# Antibody variants against the BAZ1A bromodomain

The site on the BAZ1A bromodomain (UniProt Q9NRL2) poses a problem of mixed chemistry. Its nonpolar side chains lie among acids, lysines and amides, largely on loops, so an antibody must cover hydrophobic patches while finding partners for the polar groups it takes out of water. All structures and binding outcomes described here are computed, and none is an experimental measurement.

Target sequence: GGVHELSAFEQLVVELVRHDDSWPFLKLVSKIQVPDYYDIIKKPIALNIIREKVNKCEYKLASEFIDDIELMFSNCFEYNPRNTSEAKAGTRLQAFFHIQAQKL

Starting antibody Fv: VH: QVQLVESGGGVVQPGRSLRLSCAASGFTFSSYAMHWVRQAPGKGLEWVAVISYKGSDKYSVDSVKGRFTISRDNSKNTLFLQMNSLRAEDTAVYYCARIPYYSRGTYFDPWGQGTTVTVSS VL: QSVLTQPPSVSAAPGQKVTISCSGSSSNIGNEYVSWYQQLPGTAPKLLIYENNKRPSGIPDRFSGSKSGTSTTLGITGLQTGDEADYYCATWDDSLSGYVFGGGTKLTVL

Numbering runs sequentially along each chain and follows no antibody scheme. Each design is made from, and compared with, the parent sequence, meaning the best one so far.

In the starting model, heavy-chain A33, V50 and S52 gather around target P35, while heavy-chain W47 and Y59 and light-chain W92 cover target I32. Target Q33 forms hydrogen bonds with light-chain E32 and Y99 and with the backbone of heavy-chain R104.

Design 1. The replacements are heavy-chain V50I and K54E, both in CDR-H2. The valine rests against target P35, and the lysine only grazes target D39. Computed binding is essentially unchanged, and the parent sequence stays. The isoleucine keeps the proline contact, the glutamate lies near the like charge of target D39, and light-chain E32 loses its hydrogen bond to target Q33. Both replacements appear tolerated, although opposing effects could cancel.

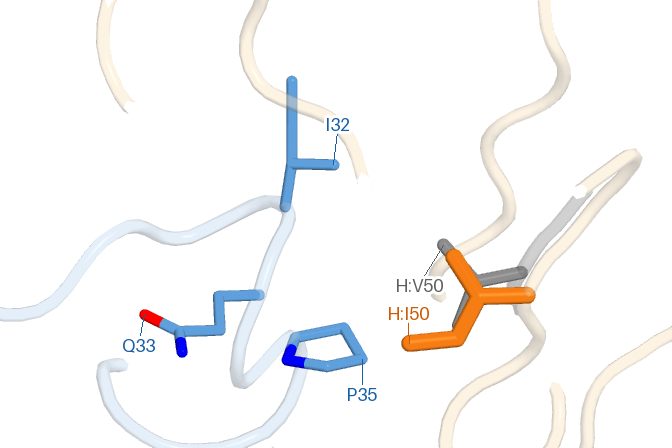
Heavy-chain V50I beside target I32, Q33 and P35, with the old side chain gray, the new one orange and target residues blue. Only one of the repeated predictions is pictured each time, with dashes for its possible hydrogen bonds; only those that persist from model to model count as bonds in the text.

Design 2. Heavy-chain K54E, at the fringe of target D39, is paired with heavy-chain S103A in CDR-H3, where the serine lies against target E86. Computed binding probably goes down, and neither replacement is kept. The alanine makes only marginal contact with target E86, and the glutamate again approaches target D39. Looser packing, charge repulsion or both may be responsible.

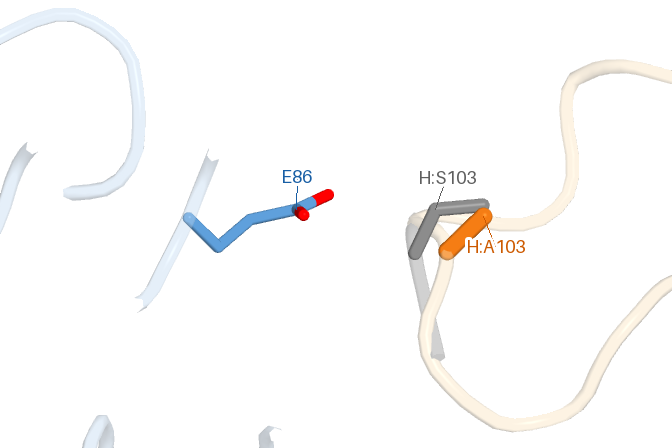
Heavy-chain S103A beside target E86.

Design 3. Heavy-chain V50I and K54S are combined with heavy-chain I99Y in CDR-H3. The old valine contacts target P35, the lysine grazes target D39, and the isoleucine at 99 has no consistent target partner. Computed binding goes down, so the parent sequence stands. Contacts at heavy-chain 50 and 54 persist, and the tyrosine brushes target Q33 and V34. Contacts with target I40 and S30 appear elsewhere, but heavy-chain A33 leaves target P35. The bulky ring may shift neighbouring loops, though its effect is not isolated.

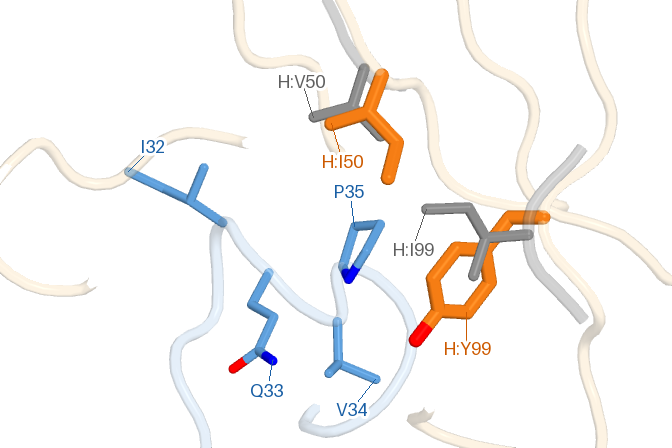
Heavy-chain V50I and I99Y with target I32, Q33, V34 and P35.

Design 4. This design carries heavy-chain S52V, Y102M and G105T with light-chain Y99T. In that order, the old residues contact target P35, lie against target P81, graze target Q33 and hydrogen-bond to that glutamine's backbone. Computed binding goes down sharply, and all four are discarded. The antibody cannot be placed reliably, so no new contacts can explain the loss. Removing two contacting tyrosines and adding β-branched residues at small positions are both plausible causes.

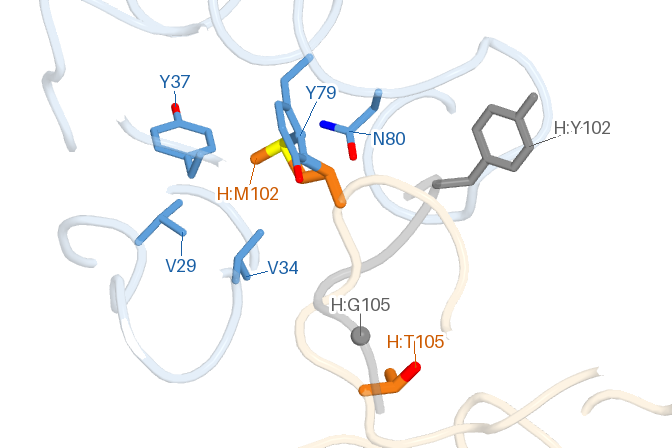
Heavy-chain Y102M and G105T near target V29, V34, Y37, Y79 and N80, with the old antibody superposed on the new pose.

Design 5. Heavy-chain K54E accompanies light-chain D94E in CDR-L3. The lysine skims target D39, and the aspartate forms a salt bridge with target K27. With this pair computed binding goes down, and the parent sequence is retained. Light-chain E94 preserves the bridge, and heavy-chain E54 brushes target D36. These contacts do not account for the decline.

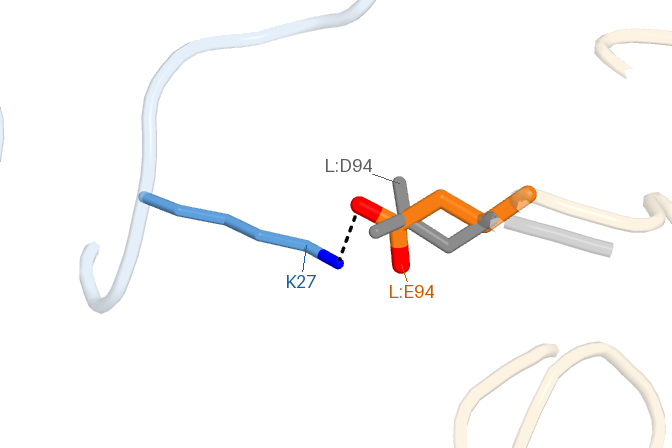
Light-chain D94E beside target K27.

Design 6. CDR-H3 receives heavy-chain I99K, Y101S and G105A, and CDR-L3 receives light-chain S97D and G98A. Of the old residues, only heavy-chain G105 and light-chain S97 reach the target, lightly, at its Q33 and I32 respectively. Computed binding goes up, and this design becomes the parent sequence. Light-chain D97 hydrogen-bonds to target S30 and lies against target I32, while the other new residues make faint contact at most. Heavy-chain S103 gains contact with target Y37 and a backbone hydrogen bond to target N80, although heavy-chain D57 loses its salt bridge with target K31. The new polar pairing and a better-seated CDR-H3 may both contribute.

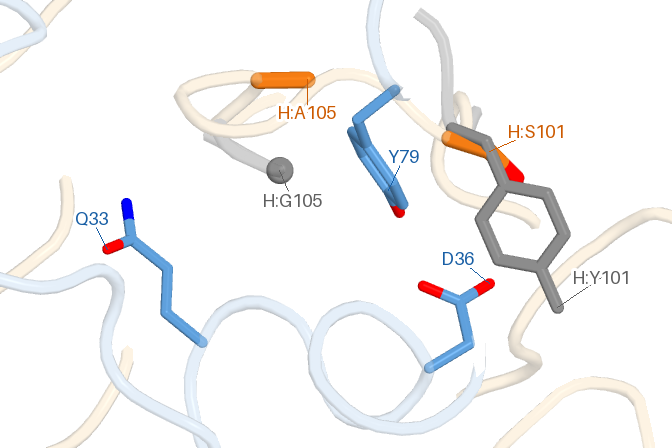
Heavy-chain Y101S and G105A with target Q33, D36 and Y79.

Design 7. The replacements are heavy-chain Y59W and S103Y and light-chain K54S and D97V. The old tyrosine covers target K31, I32 and P35, and the serine lies against target Y37 and Y79 while hydrogen-bonding to target N80. The lysine and aspartate hydrogen-bond to target S85 and S30, respectively. Computed binding goes down by a wide margin, and nothing is carried forward. The tryptophan keeps the same partners, and heavy-chain Y103 packs broadly and bonds to the backbone of target P24. However, the old residues' hydrogen bonds disappear, as does that between light-chain E51 and target S85. Added packing apparently cannot repay these polar losses.

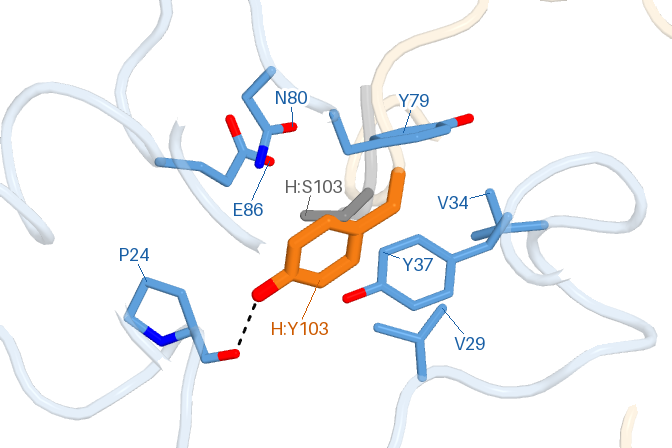
Heavy-chain S103Y among target P24, V29, V34, Y37, Y79, N80 and E86.

Design 8. Heavy-chain K54S, S56K and K99T are joined by light-chain Y33F in CDR-L1. Heavy-chain K54 has no stable contact here, heavy-chain S56 and K99 graze target D39 and Q33 respectively, and the tyrosine rests on target W23. Computed binding goes up slightly, and all four enter the parent sequence. Heavy-chain K56 forms a salt bridge with target D39, and the phenylalanine contacts target S85 as well as W23. The lysine plausibly eases repulsion between target D39 and heavy-chain D57, while lost CDR-H3 packing against target Y37, Y79 and T84 may limit the gain.

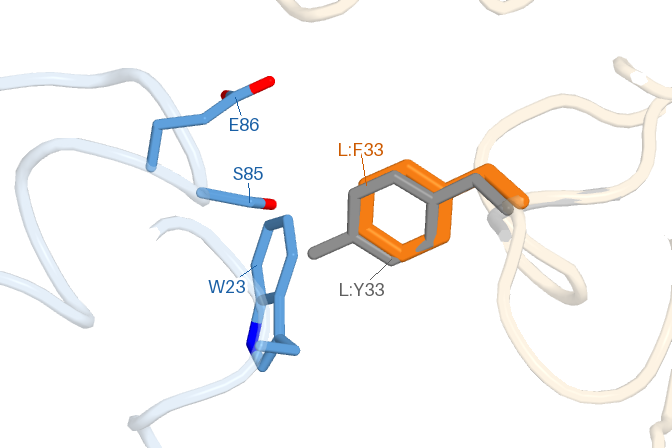
Light-chain Y33F with target W23, S85 and E86.

Design 9. Heavy-chain H35Y, in CDR-H1, and heavy-chain T99K replace residues that make no lasting target contact. Computed binding goes down, leaving the parent sequence in place. Both new side chains just reach target Q33. CDR-H2 gains hydrogen bonds to target D36 and D39, but packing is lost between heavy-chain V50 and target P35 and between heavy-chain R104 and target E86. Two larger residues near the same glutamine may push the interface out of register.

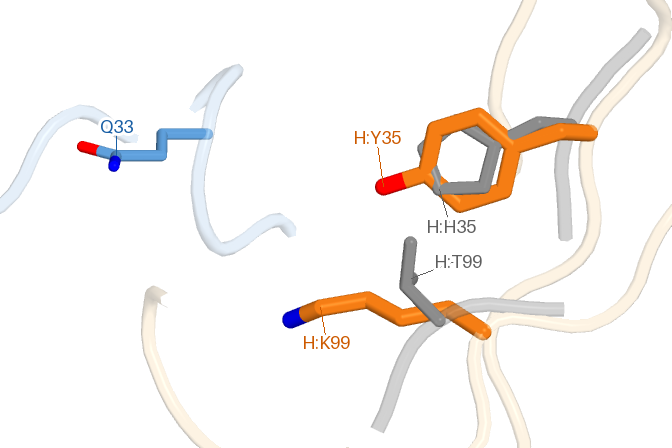
Heavy-chain H35Y and T99K beside target Q33.

Design 10. The sole replacement, light-chain D94Y, removes the aspartate that pairs with target K27. Computed binding holds about level, and the aspartate is retained. The tyrosine lies against the same lysine, while contacts elsewhere are both gained and lost. The salt bridge therefore seems dispensable, perhaps because ring packing can substitute for it.

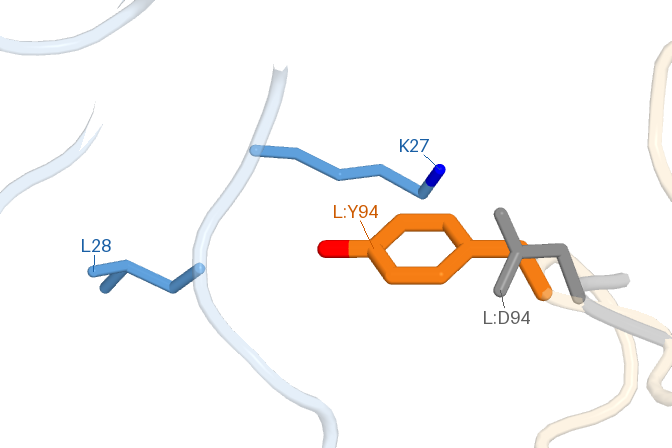
Light-chain D94Y with target K27 and L28.

Design 11. Heavy-chain T99K is combined with heavy-chain S101L. The threonine has no regular target partner, whereas the serine makes a backbone hydrogen bond to target Y79. There is little change in computed binding, and the pair is not adopted. The leucine makes no stable contact, the lysine skims target Q33, V34 and Y79, and light-chain K54 releases target S85. New packing by other residues against target V34 and Q33 may offset these losses.

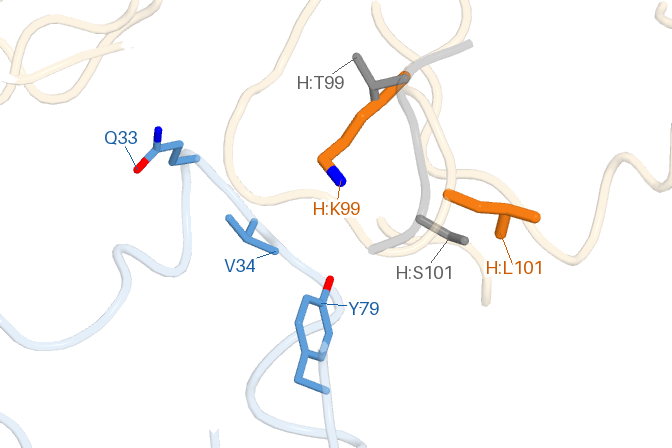
Heavy-chain T99K and S101L with target Q33, V34 and Y79.

Design 12. Heavy-chain T99K is paired with light-chain N52T in CDR-L2, and neither old residue consistently meets the target. Computed binding stays about the same, and the parent sequence is kept. The lysine brushes target Q33 and the new threonine remains out of contact, while added CDR-H3 contacts with target Y79, N80 and T84 bring no evident benefit. Lysine thus seems tolerated at heavy-chain 99, which suggests that heavy-chain H35Y, alone or with it, is the liability in design 9.

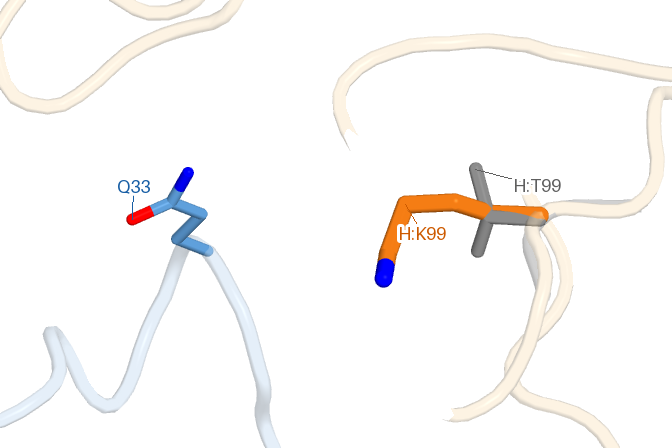
Heavy-chain T99K beside target Q33.

Design 13. Heavy-chain S103R and R104S exchange neighbouring CDR-H3 residues. The serine only grazes target Y79, N80 and E86, while the arginine lies against target E86 and makes backbone hydrogen bonds to target Q33 and E86. With the exchange, computed binding goes up, giving a new parent sequence. Heavy-chain R103 packs against target W23 and Q33, bonds to the tryptophan's backbone and makes its own backbone hydrogen bonds to target Q33 and E86. Heavy-chain S104 holds target E86 through both backbone and hydroxyl, and heavy-chain S101 gains hydrogen bonds to target D36 and Y79. Arginine's long chain and polar tip seem better used here, outweighing lost contacts with target P35 and S85, although neither replacement is tested alone.

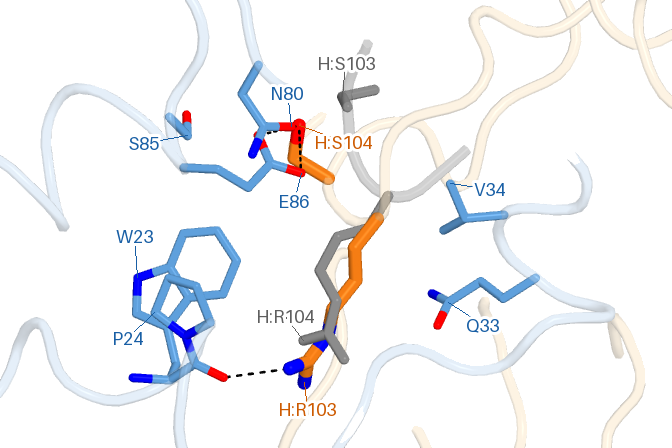
Heavy-chain S103R and R104S among target W23, P24, Q33, V34, N80, S85 and E86.

Design 14. CDR-H2 receives heavy-chain S52V and S54K. The first serine sits against target P35, and the second lightly touches target D36 and D39. Computed binding goes down steeply, and both replacements are dropped. No dependable pose emerges from which to read contacts. Because lysine at heavy-chain 54 is accommodated in earlier parent sequences, and S52V also occurs in design 4, the valine is the likelier cause, perhaps by crowding the proline.

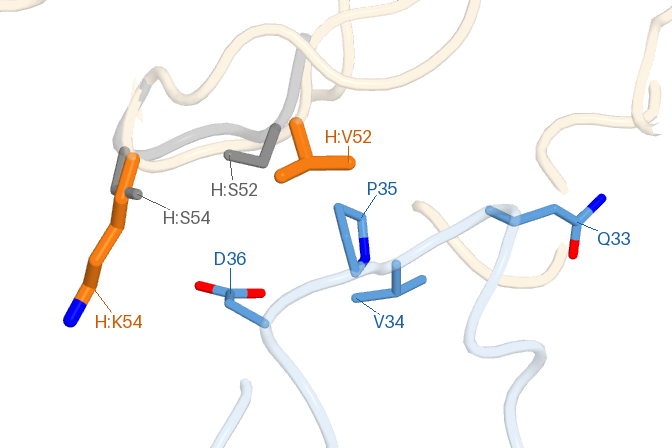
Heavy-chain S52V and S54K near target Q33, V34, P35 and D36, with the old antibody superposed on the new pose.

The best sequence is design 13, which also carries the changes accumulated through designs 6 and 8. Its computed binding is far above that of the starting antibody, and its interface is predicted with confidence.

Final antibody Fv: VH: QVQLVESGGGVVQPGRSLRLSCAASGFTFSSYAMHWVRQAPGKGLEWVAVISYSGKDKYSVDSVKGRFTISRDNSKNTLFLQMNSLRAEDTAVYYCARTPSYRSATYFDPWGQGTTVTVSS VL: QSVLTQPPSVSAAPGQKVTISCSGSSSNIGNEFVSWYQQLPGTAPKLLIYENNKRPSGIPDRFSGSKSGTSTTLGITGLQTGDEADYYCATWDDSLDAYVFGGGTKLTVL

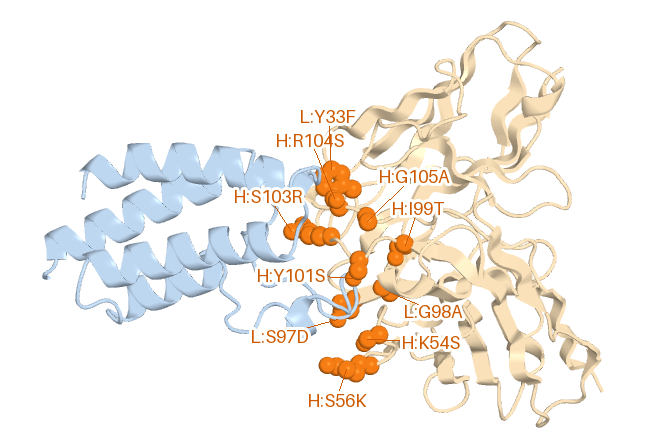
The whole final complex, with the target pale blue, the antibody pale orange and side chains that differ from the start as orange spheres.

The predictions favor aromatic cover for this target's nonpolar patches: heavy-chain Y59 and light-chain W92 at target I32, light-chain F33 at target W23, and heavy-chain Y102 at target Y79 and P81. Between these, they favor a polar CDR-H3, with arginine at heavy-chain 103 reaching target W23 and Q33, and small hydroxyl residues at heavy-chain 101 and 104 serving target D36, Y79 and E86. Further support appears to come from a positive charge at heavy-chain 56 facing target D39, and from hydrogen-bonding side chains at light-chain 97, 99 and 51 facing target S30, Q33 and S85. Light-chain 94 accepts aspartate or tyrosine.

The predictions disfavor designs that put valine at heavy-chain 52, add tyrosine at heavy-chain 35 or 99, or trade hydrogen bonds for hydrophobic bulk. Most of these preferences are inferred from replacements made together, so they are firmer for the combinations than for any single residue.